Interviewer: A tyrosine at the end of a helix stands out at this site, with several binder side chains gathered around it. The target is a bacterial PIN-family toxin from a toxin-antitoxin system, and the binder is a nanobody.

The target sequence is: MRYAFDTNILVSALLIADSLPAQALAKAETTGIVLYSLPVLAEITEVLSRPKLARYLDEDTTPQFLARISRSWQEVSIIHTIQACRDPKDDKFLELALNGEANVLVTGDKDLLELDPYQGLPILTAADFLQQAQMPRE

The starting nanobody is: QLQLVESGGGLVQAGGSMRLSCAASGSVSNYPMGWHRQAPGKQRELVAAIIGGRTDYDDSVKGRFTISRDNTKNTVYLQMNSLKVEDTAVYYCARAEFVLSDKIYWGQGTQVTVSS

Structure prediction before any mutation:
Amino acid sequence: MRYAFDTNILVSALLIADSLPAQALAKAETTGIVLYSLPVLAEITEVLSRPKLARYLDEDTTPQFLARISRSWQEVSIIHTIQACRDPKDDKFLELALNGEANVLVTGDKDLLELDPYQGLPILTAADFLQQAQMPRE
Amino acid sequence: QLQLVESGGGLVQAGGSMRLSCAASGSVSNYPMGWHRQAPGKQRELVAAIIGGRTDYDDSVKGRFTISRDNTKNTVYLQMNSLKVEDTAVYYCARAEFVLSDKIYWGQGTQVTVSS
């Protein structure tokens, strides 16, 4: 199974252990592979450096997360661009998921959720993803 | 549906102390929790937050106010010490669904009035 996540789910997973986002990410990492792209990685890095969030982080949390991504996740090259979201900055998550052949995009963003399903891609909340039975592997 | 109910507000003299309570109908332990306040004629502002066991405060209350929670009672507290007249406001408990969420659950508010 191949999984894509938006930045806010990933940030919440880091800041609050045992939250629904944290559980969703743990499920994805144990049952398959999590995808990332350079644009999404850049946004993760930018968001985690914001003063209002950085004060909630240990100094080693961001470096350890980036190391975890580099070691365990799969980089996706963005070949086909997408223009579908009300906020164009969110198109990168659809690009990640479709170029990476993700089975699901996990997000809390209402504008992304309203596009579900997008070209056959399920777009789910963390709660709905956690309630979904694991799909059999081919 | 999540419900948040604030209590503990009232009238207090400057220099006094007060503790606010926020009883939640659901969990407070795995969500961003906070206290906001709205003074007459002003916008609602964040006073204190607790996220992942870490706390943060607006500069105007730092050292005087303490946010805490009791996860077994699904309750968040705001201990307010050394109260000033400018702390007079309606105080609101808040829970976000996740960090940076646009969806925030609000209580109905409790009035705190600090007299000189």

How do they meet?

Designer: Every structure and effect here is a prediction, and none comes from a measurement. Numbering runs sequentially along each chain, not by an antibody scheme. That tyrosine is target Tyr56, and the nanobody's CDR2 loop meets it with Ile51, Arg54 and Asp56. In CDR1, Asn30 and Pro32 rest on target Ser19 and Ile16. CDR3 sets Phe98, Val99 and Leu100 against the target helix carrying Asn8, Ser12 and Leu15. Each mutant is compared with the parent sequence, meaning the best design so far.

Interviewer: What does Asp56→Leu do in the binder's CDR2?

Designer: Asp56 lies against target Arg55 and Tyr56 and forms a salt bridge with the arginine. With leucine, computed binding goes down sharply. No reliable pose emerges, but I infer that a purely hydrophobic side chain is a poor neighbour for these polar target groups.

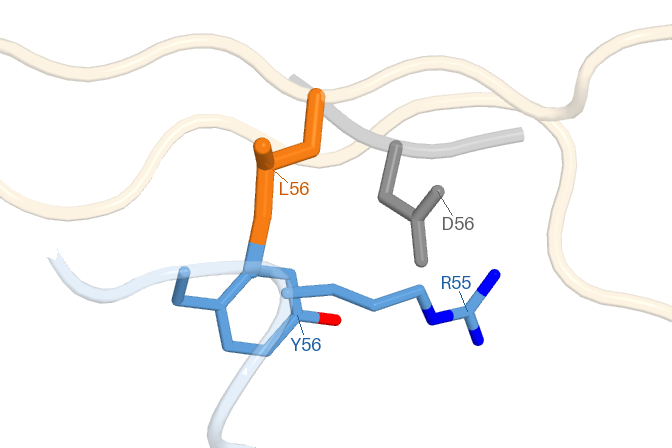
Asp56→Leu beside target Arg55 and Tyr56, with the old side chain gray, the new one orange and target residues blue. Only one of the repeated predictions is pictured each time, with dashes for its possible hydrogen bonds; the text follows the consensus of the predictions, so the two can differ.

Interviewer: And Val99→Asn, in CDR3?

Designer: Val99 touches target Ser12, Leu15 and Ile16, and its backbone hydrogen-bonds to Ser12. Predicted affinity falls. The mutant's placement is uncertain, though a polar amide probably suits the leucine and isoleucine less well than valine does.

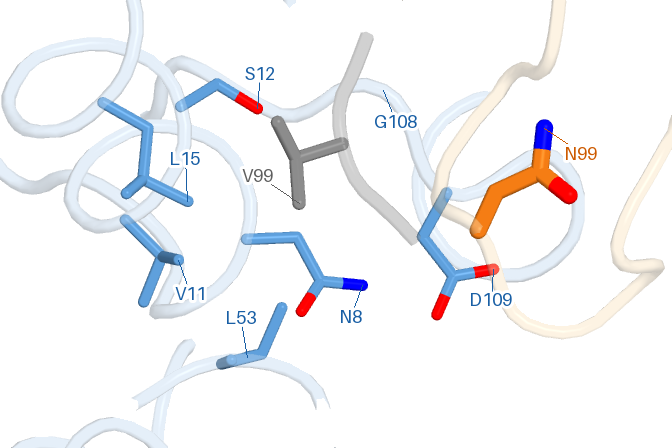
Val99→Asn laid onto the parent's pose, near target Val11, Ser12 and Leu15.

Interviewer: What about Ala49→Ile?

Designer: This CDR2 alanine only grazes target Tyr56. The modelled interaction gets weaker, and there is no dependable structure to inspect. A larger, branched side chain may crowd the arrangement around the tyrosine.

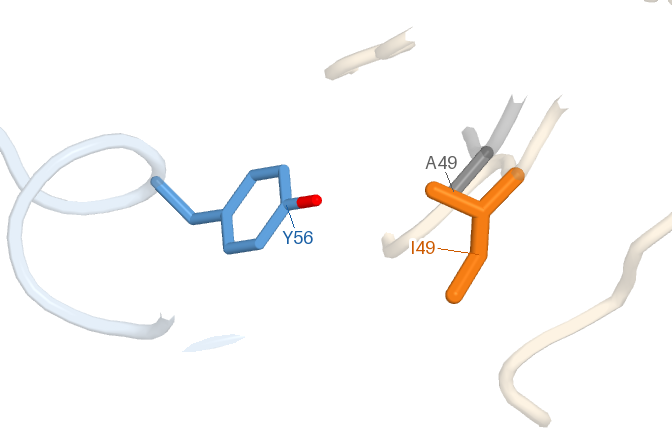
Ala49→Ile next to target Tyr56.

Interviewer: How do Phe98→Thr and Leu100→Trp fare together?

Designer: Both original residues touch target Asn8, with Phe98 also reaching target Gly108 and Leu100 reaching target Leu53. The pair makes computed binding go down, leaving the pose unresolved. Losing one ring could cost packing, and adding a bulky one could cause crowding, but I cannot separate the two.

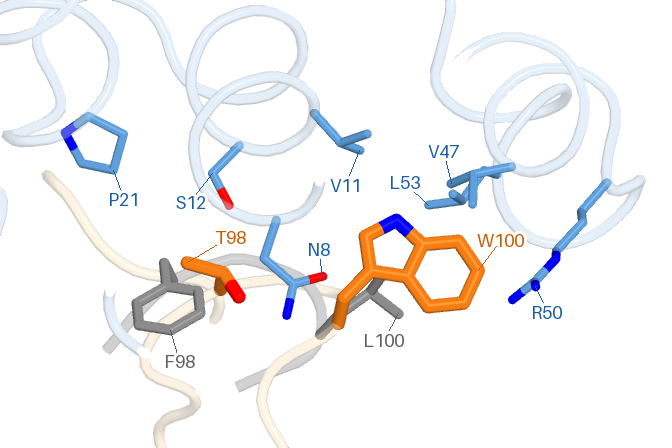
Phe98→Thr and Leu100→Trp among target Asn8, Pro21, Val47 and Leu53.

Interviewer: What happens with Leu100→Ala alone?

Designer: That trims the side chain lying on target Asn8 and Leu53. Predicted affinity falls steeply. The complex cannot be placed with confidence, but alanine is presumably too short to keep the hydrophobic contact with Leu53.

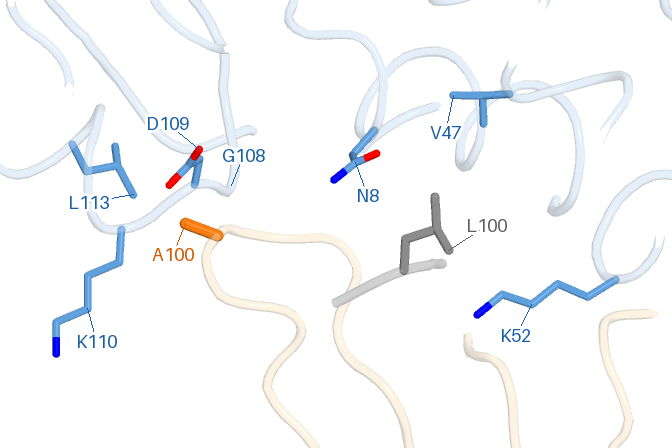
Leu100→Ala laid onto the parent's pose, with target Asn8, Val47 and Gly108.

Interviewer: Back in CDR2, what about Arg54→Asn?

Designer: Arg54 leans on target Tyr56, hydrogen-bonds to its backbone and makes a salt bridge with target Asp58. Asparagine gives a weaker modelled interaction and no trustworthy pose. Being short and neutral, it probably cannot replace the pairing with Asp58.

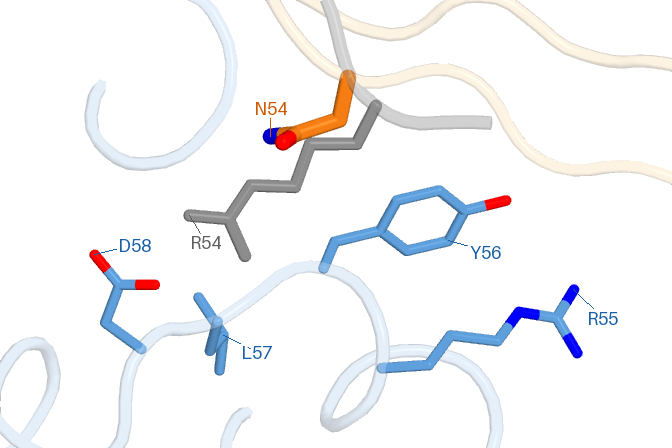
Arg54→Asn near target Tyr56 and Asp58.

Interviewer: And Val99→Pro?

Designer: Valine uses its side chain on the target helix and its backbone to bond with target Ser12. Computed binding goes down with proline. The new contacts are uncertain, but proline restricts the backbone and lacks an amide hydrogen, either of which could disturb that fit.

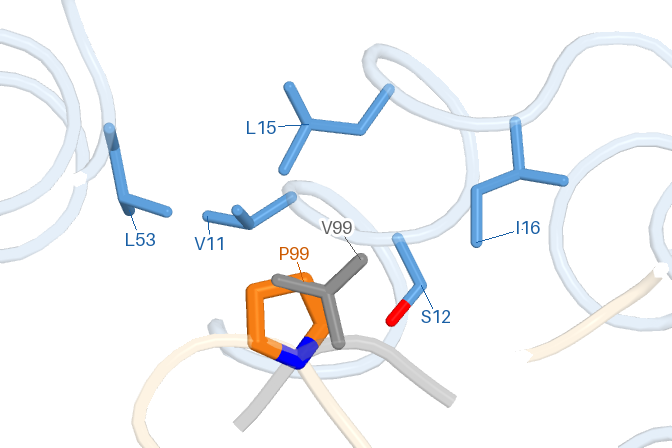
Val99→Pro beside target Ser12, Leu15 and Ile16.

Interviewer: What comes of Gly52→Arg?

Designer: Gly52, in CDR2, just brushes target Leu15 and Ile16. There is a large fall in predicted affinity, with no settled pose. I suspect a long side chain is hard to accommodate there, or that the loop needs glycine's backbone freedom.

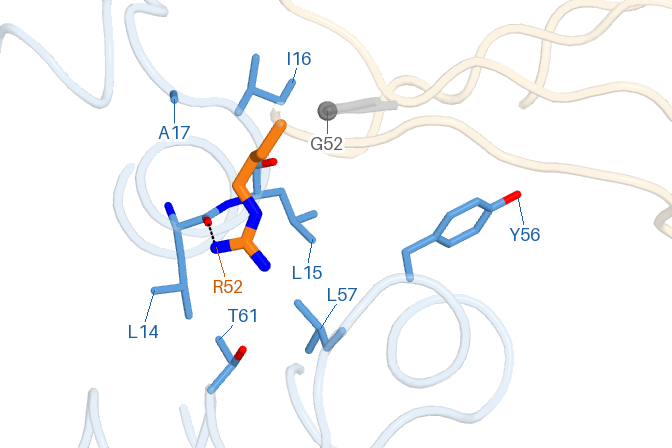
Gly52→Arg near target Leu15, Ile16 and Tyr56.

Interviewer: How about Phe98→Tyr?

Designer: The phenylalanine sits against target Asn8 and Gly108. Predicted affinity rises, and this mutant becomes the parent sequence. Tyr98 keeps Gly108 and now meets target Ile9 and Pro21 in place of Asn8, while the backbone of binder Leu100 gains a hydrogen bond to Asn8. The added hydroxyl has no evident bonding partner, so the benefit may come from a reseated ring and loop.

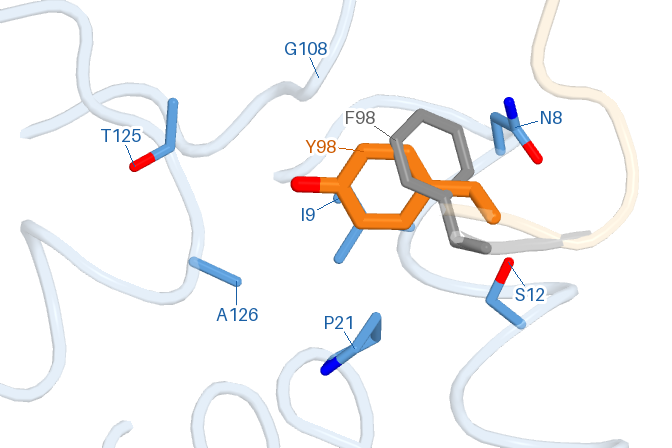
Phe98→Tyr among target Asn8, Ile9, Pro21 and Gly108.

Interviewer: On that parent, what do Arg54→Asp and Val99→Tyr do?

Designer: Here Arg54 touches target Tyr56 and pairs with Asp58, while Val99 contacts target Ser12 and Leu15. The modelled interaction gets much weaker, and no convincing pose remains. Aspartate could repel Asp58, and tyrosine could be too large for valine's place, so either or both may be responsible.

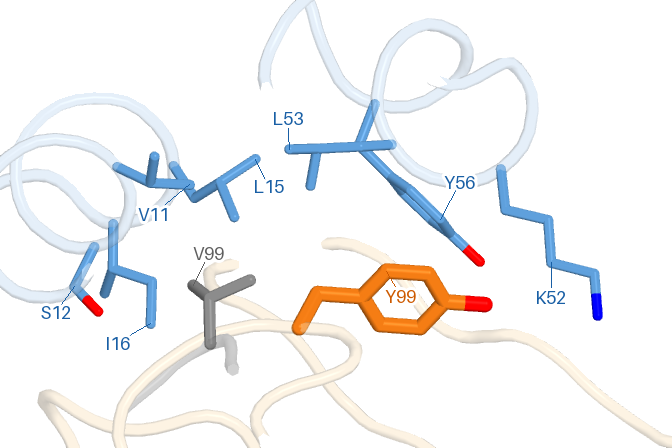
Val99→Tyr with target Ser12, Leu15, Ile16 and Leu53.

Interviewer: And Gly52→Leu with Leu100→Val?

Designer: Gly52 skims target Leu15 and Ile16, and Leu100 rests on target Asn8 and Leu53, with its backbone bonded to Asn8. Computed binding goes down a long way. Without a reliable structure, I can only suggest that one change adds unwanted bulk while the other shortens a useful reach. Their shares are unknown.

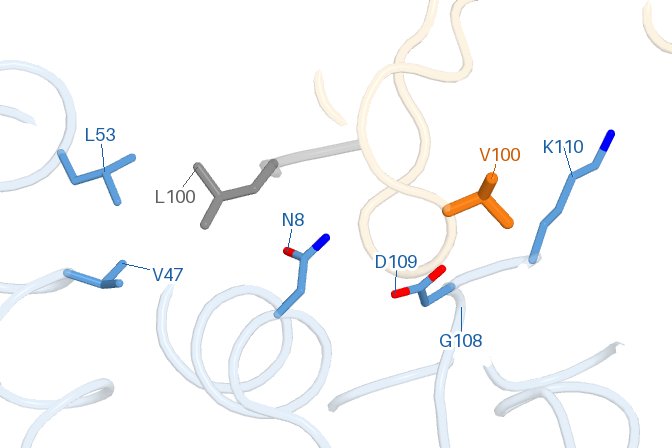
Leu100→Val laid onto the parent's pose, near target Asn8, Val47 and Leu53.

Interviewer: What does Val99→Ile do?

Designer: Valine lies against target Ser12 and Leu15, with its backbone bond to Ser12. Predicted affinity falls sharply. Isoleucine keeps those contacts and adds target Val11, Ile16 and Leu53, and binder Arg54 regains its bond to the backbone of target Tyr56. However, binder Leu100 loses its backbone bond to target Asn8. The extra carbon may displace the loop, although the contacts hardly explain so large an effect.

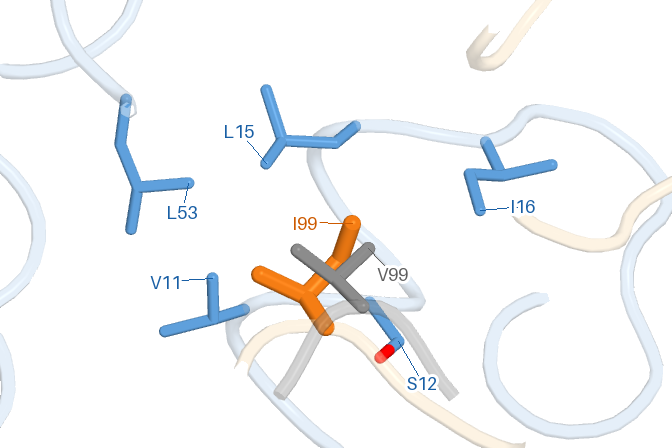
Val99→Ile among target Val11, Ser12, Leu15, Ile16 and Leu53.

Interviewer: Over in CDR1, what about Asn30→Gly?

Designer: In the parent sequence, Asn30 rests against target Asp18 and Ser19. Computed binding goes up, so the change is carried forward. Gly30 makes only glancing contact with those two and target Ile16, but other binder residues engage: Ser29 hydrogen-bonds to Asp18, Ile51 reaches target Leu15, and Val99 reaches Ile16. Removing the side chain plausibly lets the loops settle closer.

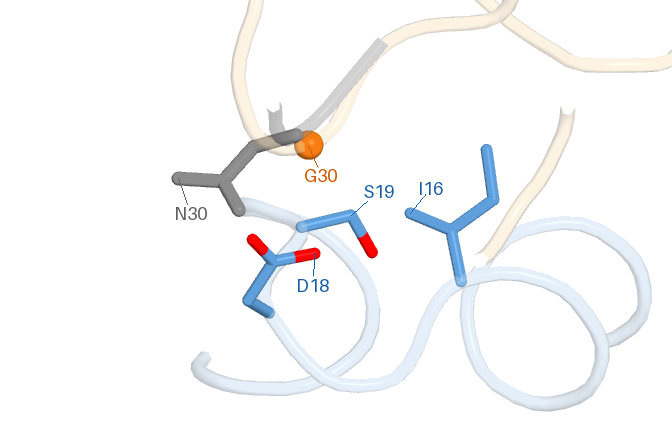
Asn30→Gly beside target Ile16, Asp18 and Ser19.

Interviewer: How do Arg54→Lys and Asp56→Ser fare together?

Designer: Both old residues touch target Tyr56, and they form salt bridges with target Asp58 and Arg55 respectively. The modelled interaction gets stronger, and both changes join the parent sequence. Lys54 preserves the tyrosine contact and the Asp58 bridge. Ser56 gives up Arg55 but touches the tyrosine and hydrogen-bonds to it. The Arg55 bridge therefore looks dispensable when a small polar residue takes over, though neither change can be credited alone.

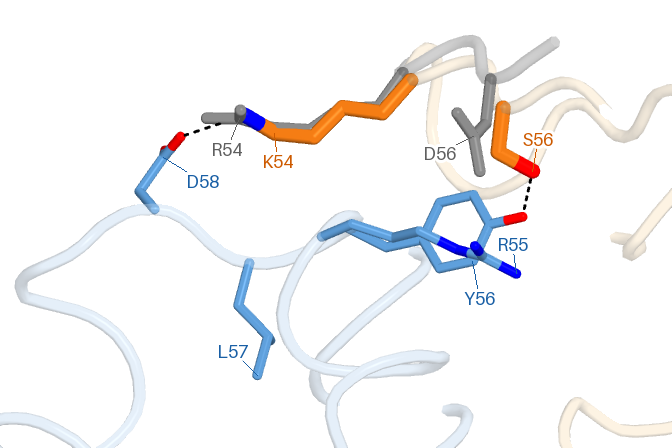
Arg54→Lys and Asp56→Ser around target Arg55, Tyr56 and Asp58.

Interviewer: And Tyr31→Phe with Leu100→Glu?

Designer: Tyr31, in CDR1, lightly touches target Ile16 and Leu20. Leu100 now sits among target Asn8, Val11, Val47 and Leu53, keeping its backbone bond to Asn8. For this mutant, predicted affinity falls. Phe31 grazes only Ile16, while Glu100 retains Leu53 and trades the rest for salt bridges with target Arg50 and Lys52. Those bridges probably fail to repay the lost packing and hydrogen bond, but the CDR1 change may contribute too.

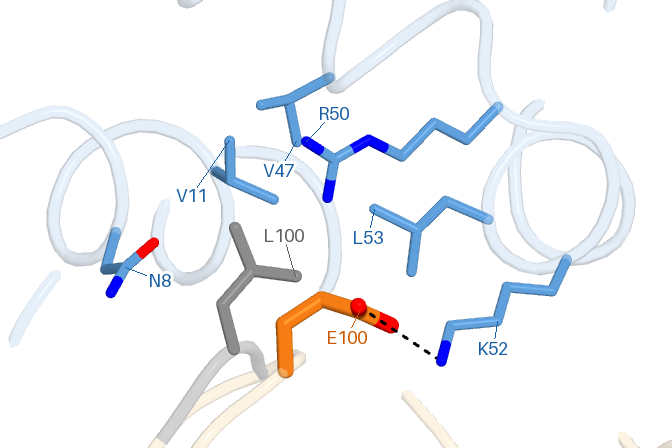
Leu100→Glu with target Asn8, Val47, Arg50, Lys52 and Leu53.

Interviewer: What happens with Gly52→Tyr?

Designer: The glycine still has only faint contact with target Leu15 and Ile16. Tyrosine makes the modelled interaction far weaker. It does lie against target Ile16, Ala17 and Asp18, so the added contacts do not account for the result. As with arginine, the cost may be strain in a loop shaped around glycine.

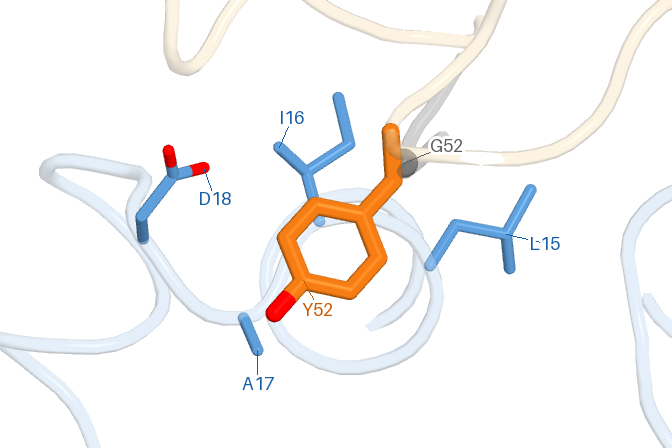
Gly52→Tyr beside target Leu15, Ile16, Ala17 and Asp18.

Interviewer: How about Lys54→Trp?

Designer: Lysine rests on target Tyr56 and pairs with target Asp58. Computed binding goes down greatly. Tryptophan still touches the tyrosine and hydrogen-bonds to its backbone, but the salt bridge is gone. Together with the asparagine mutant, this suggests that positive charge matters here.

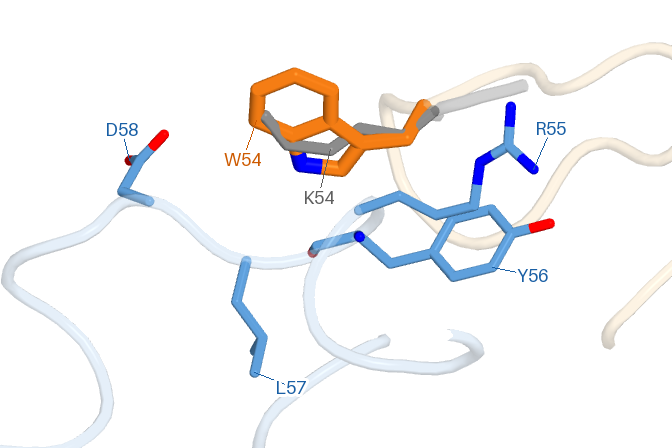
Lys54→Trp near target Tyr56 and Asp58.

Interviewer: And Val99→Gln?

Designer: Val99 now nestles against target Val11, Ser12, Leu15 and Ile16. With glutamine, predicted affinity falls steeply. The backbone bond to Ser12 survives, but the packing shifts to target Leu15 and Leu53 alone, and binder Ile51 loses its contact with Leu15. A longer, polar side chain seems to upset a hydrophobic patch that CDR2 and CDR3 share.

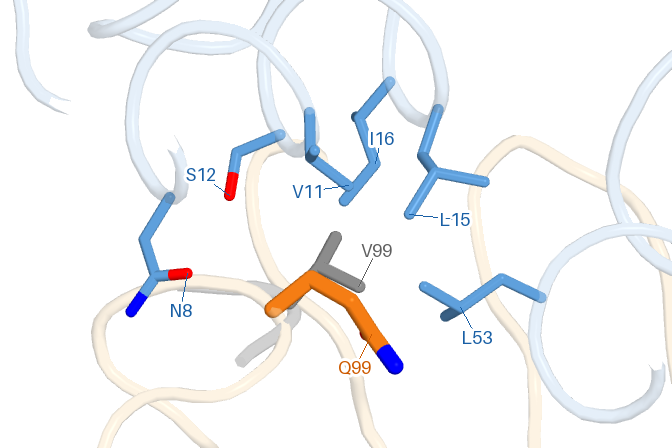
Val99→Gln among target Val11, Ser12, Leu15, Ile16 and Leu53.

Interviewer: Which design comes out best overall?

Designer: The one carrying Asn30→Gly, Arg54→Lys, Asp56→Ser and Phe98→Tyr. Its predicted affinity is far above that of the starting nanobody, and its interface is modelled with confidence.

Its sequence is: QLQLVESGGGLVQAGGSMRLSCAASGSVSGYPMGWHRQAPGKQRELVAAIIGGKTSYDDSVKGRFTISRDNTKNTVYLQMNSLKVEDTAVYYCARAEYVLSDKIYWGQGTQVTVSS

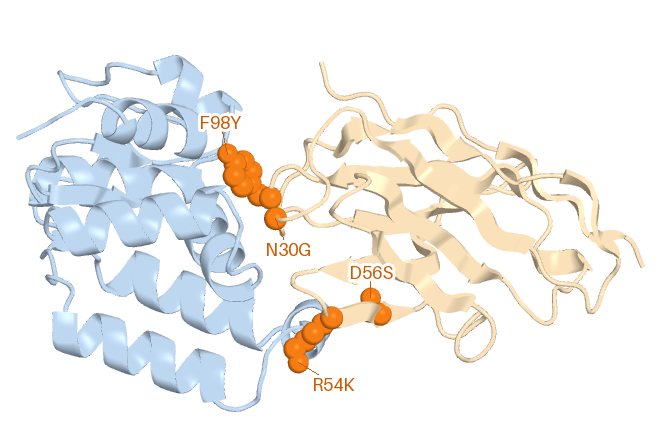
The whole final complex, with the target pale blue, the binder pale orange and side chains that differ from the start as orange spheres.

Interviewer: So what does this target want from a binder?

Designer: The predictions favor a closely fitted, largely hydrophobic CDR3. That means tyrosine at 98 against target Ile9, Pro21 and Gly108, valine at 99 against target Val11, Leu15 and Ile16, and leucine at 100 reaching target Val47 and Leu53. The loop's backbone should stay placed to hydrogen-bond with target Ser12 and Asn8.

Around target Tyr56, they favor binder Ile51 for packing, a positive side chain at 54 to pair with target Asp58, and a small polar one at 56, with lysine and serine supported as a pair. In CDR1, glycine at 30 is preferred, apparently helping binder Ser29 reach target Asp18, while binder Pro32 rests on target Ile16.

They disfavor added bulk at binder positions 49 and 52, loss of the positive charge at 54, leucine at 56 and a shortened side chain at 100. At 99, even isoleucine is a poor substitute for valine, a reminder that touching more of this target need not raise predicted affinity.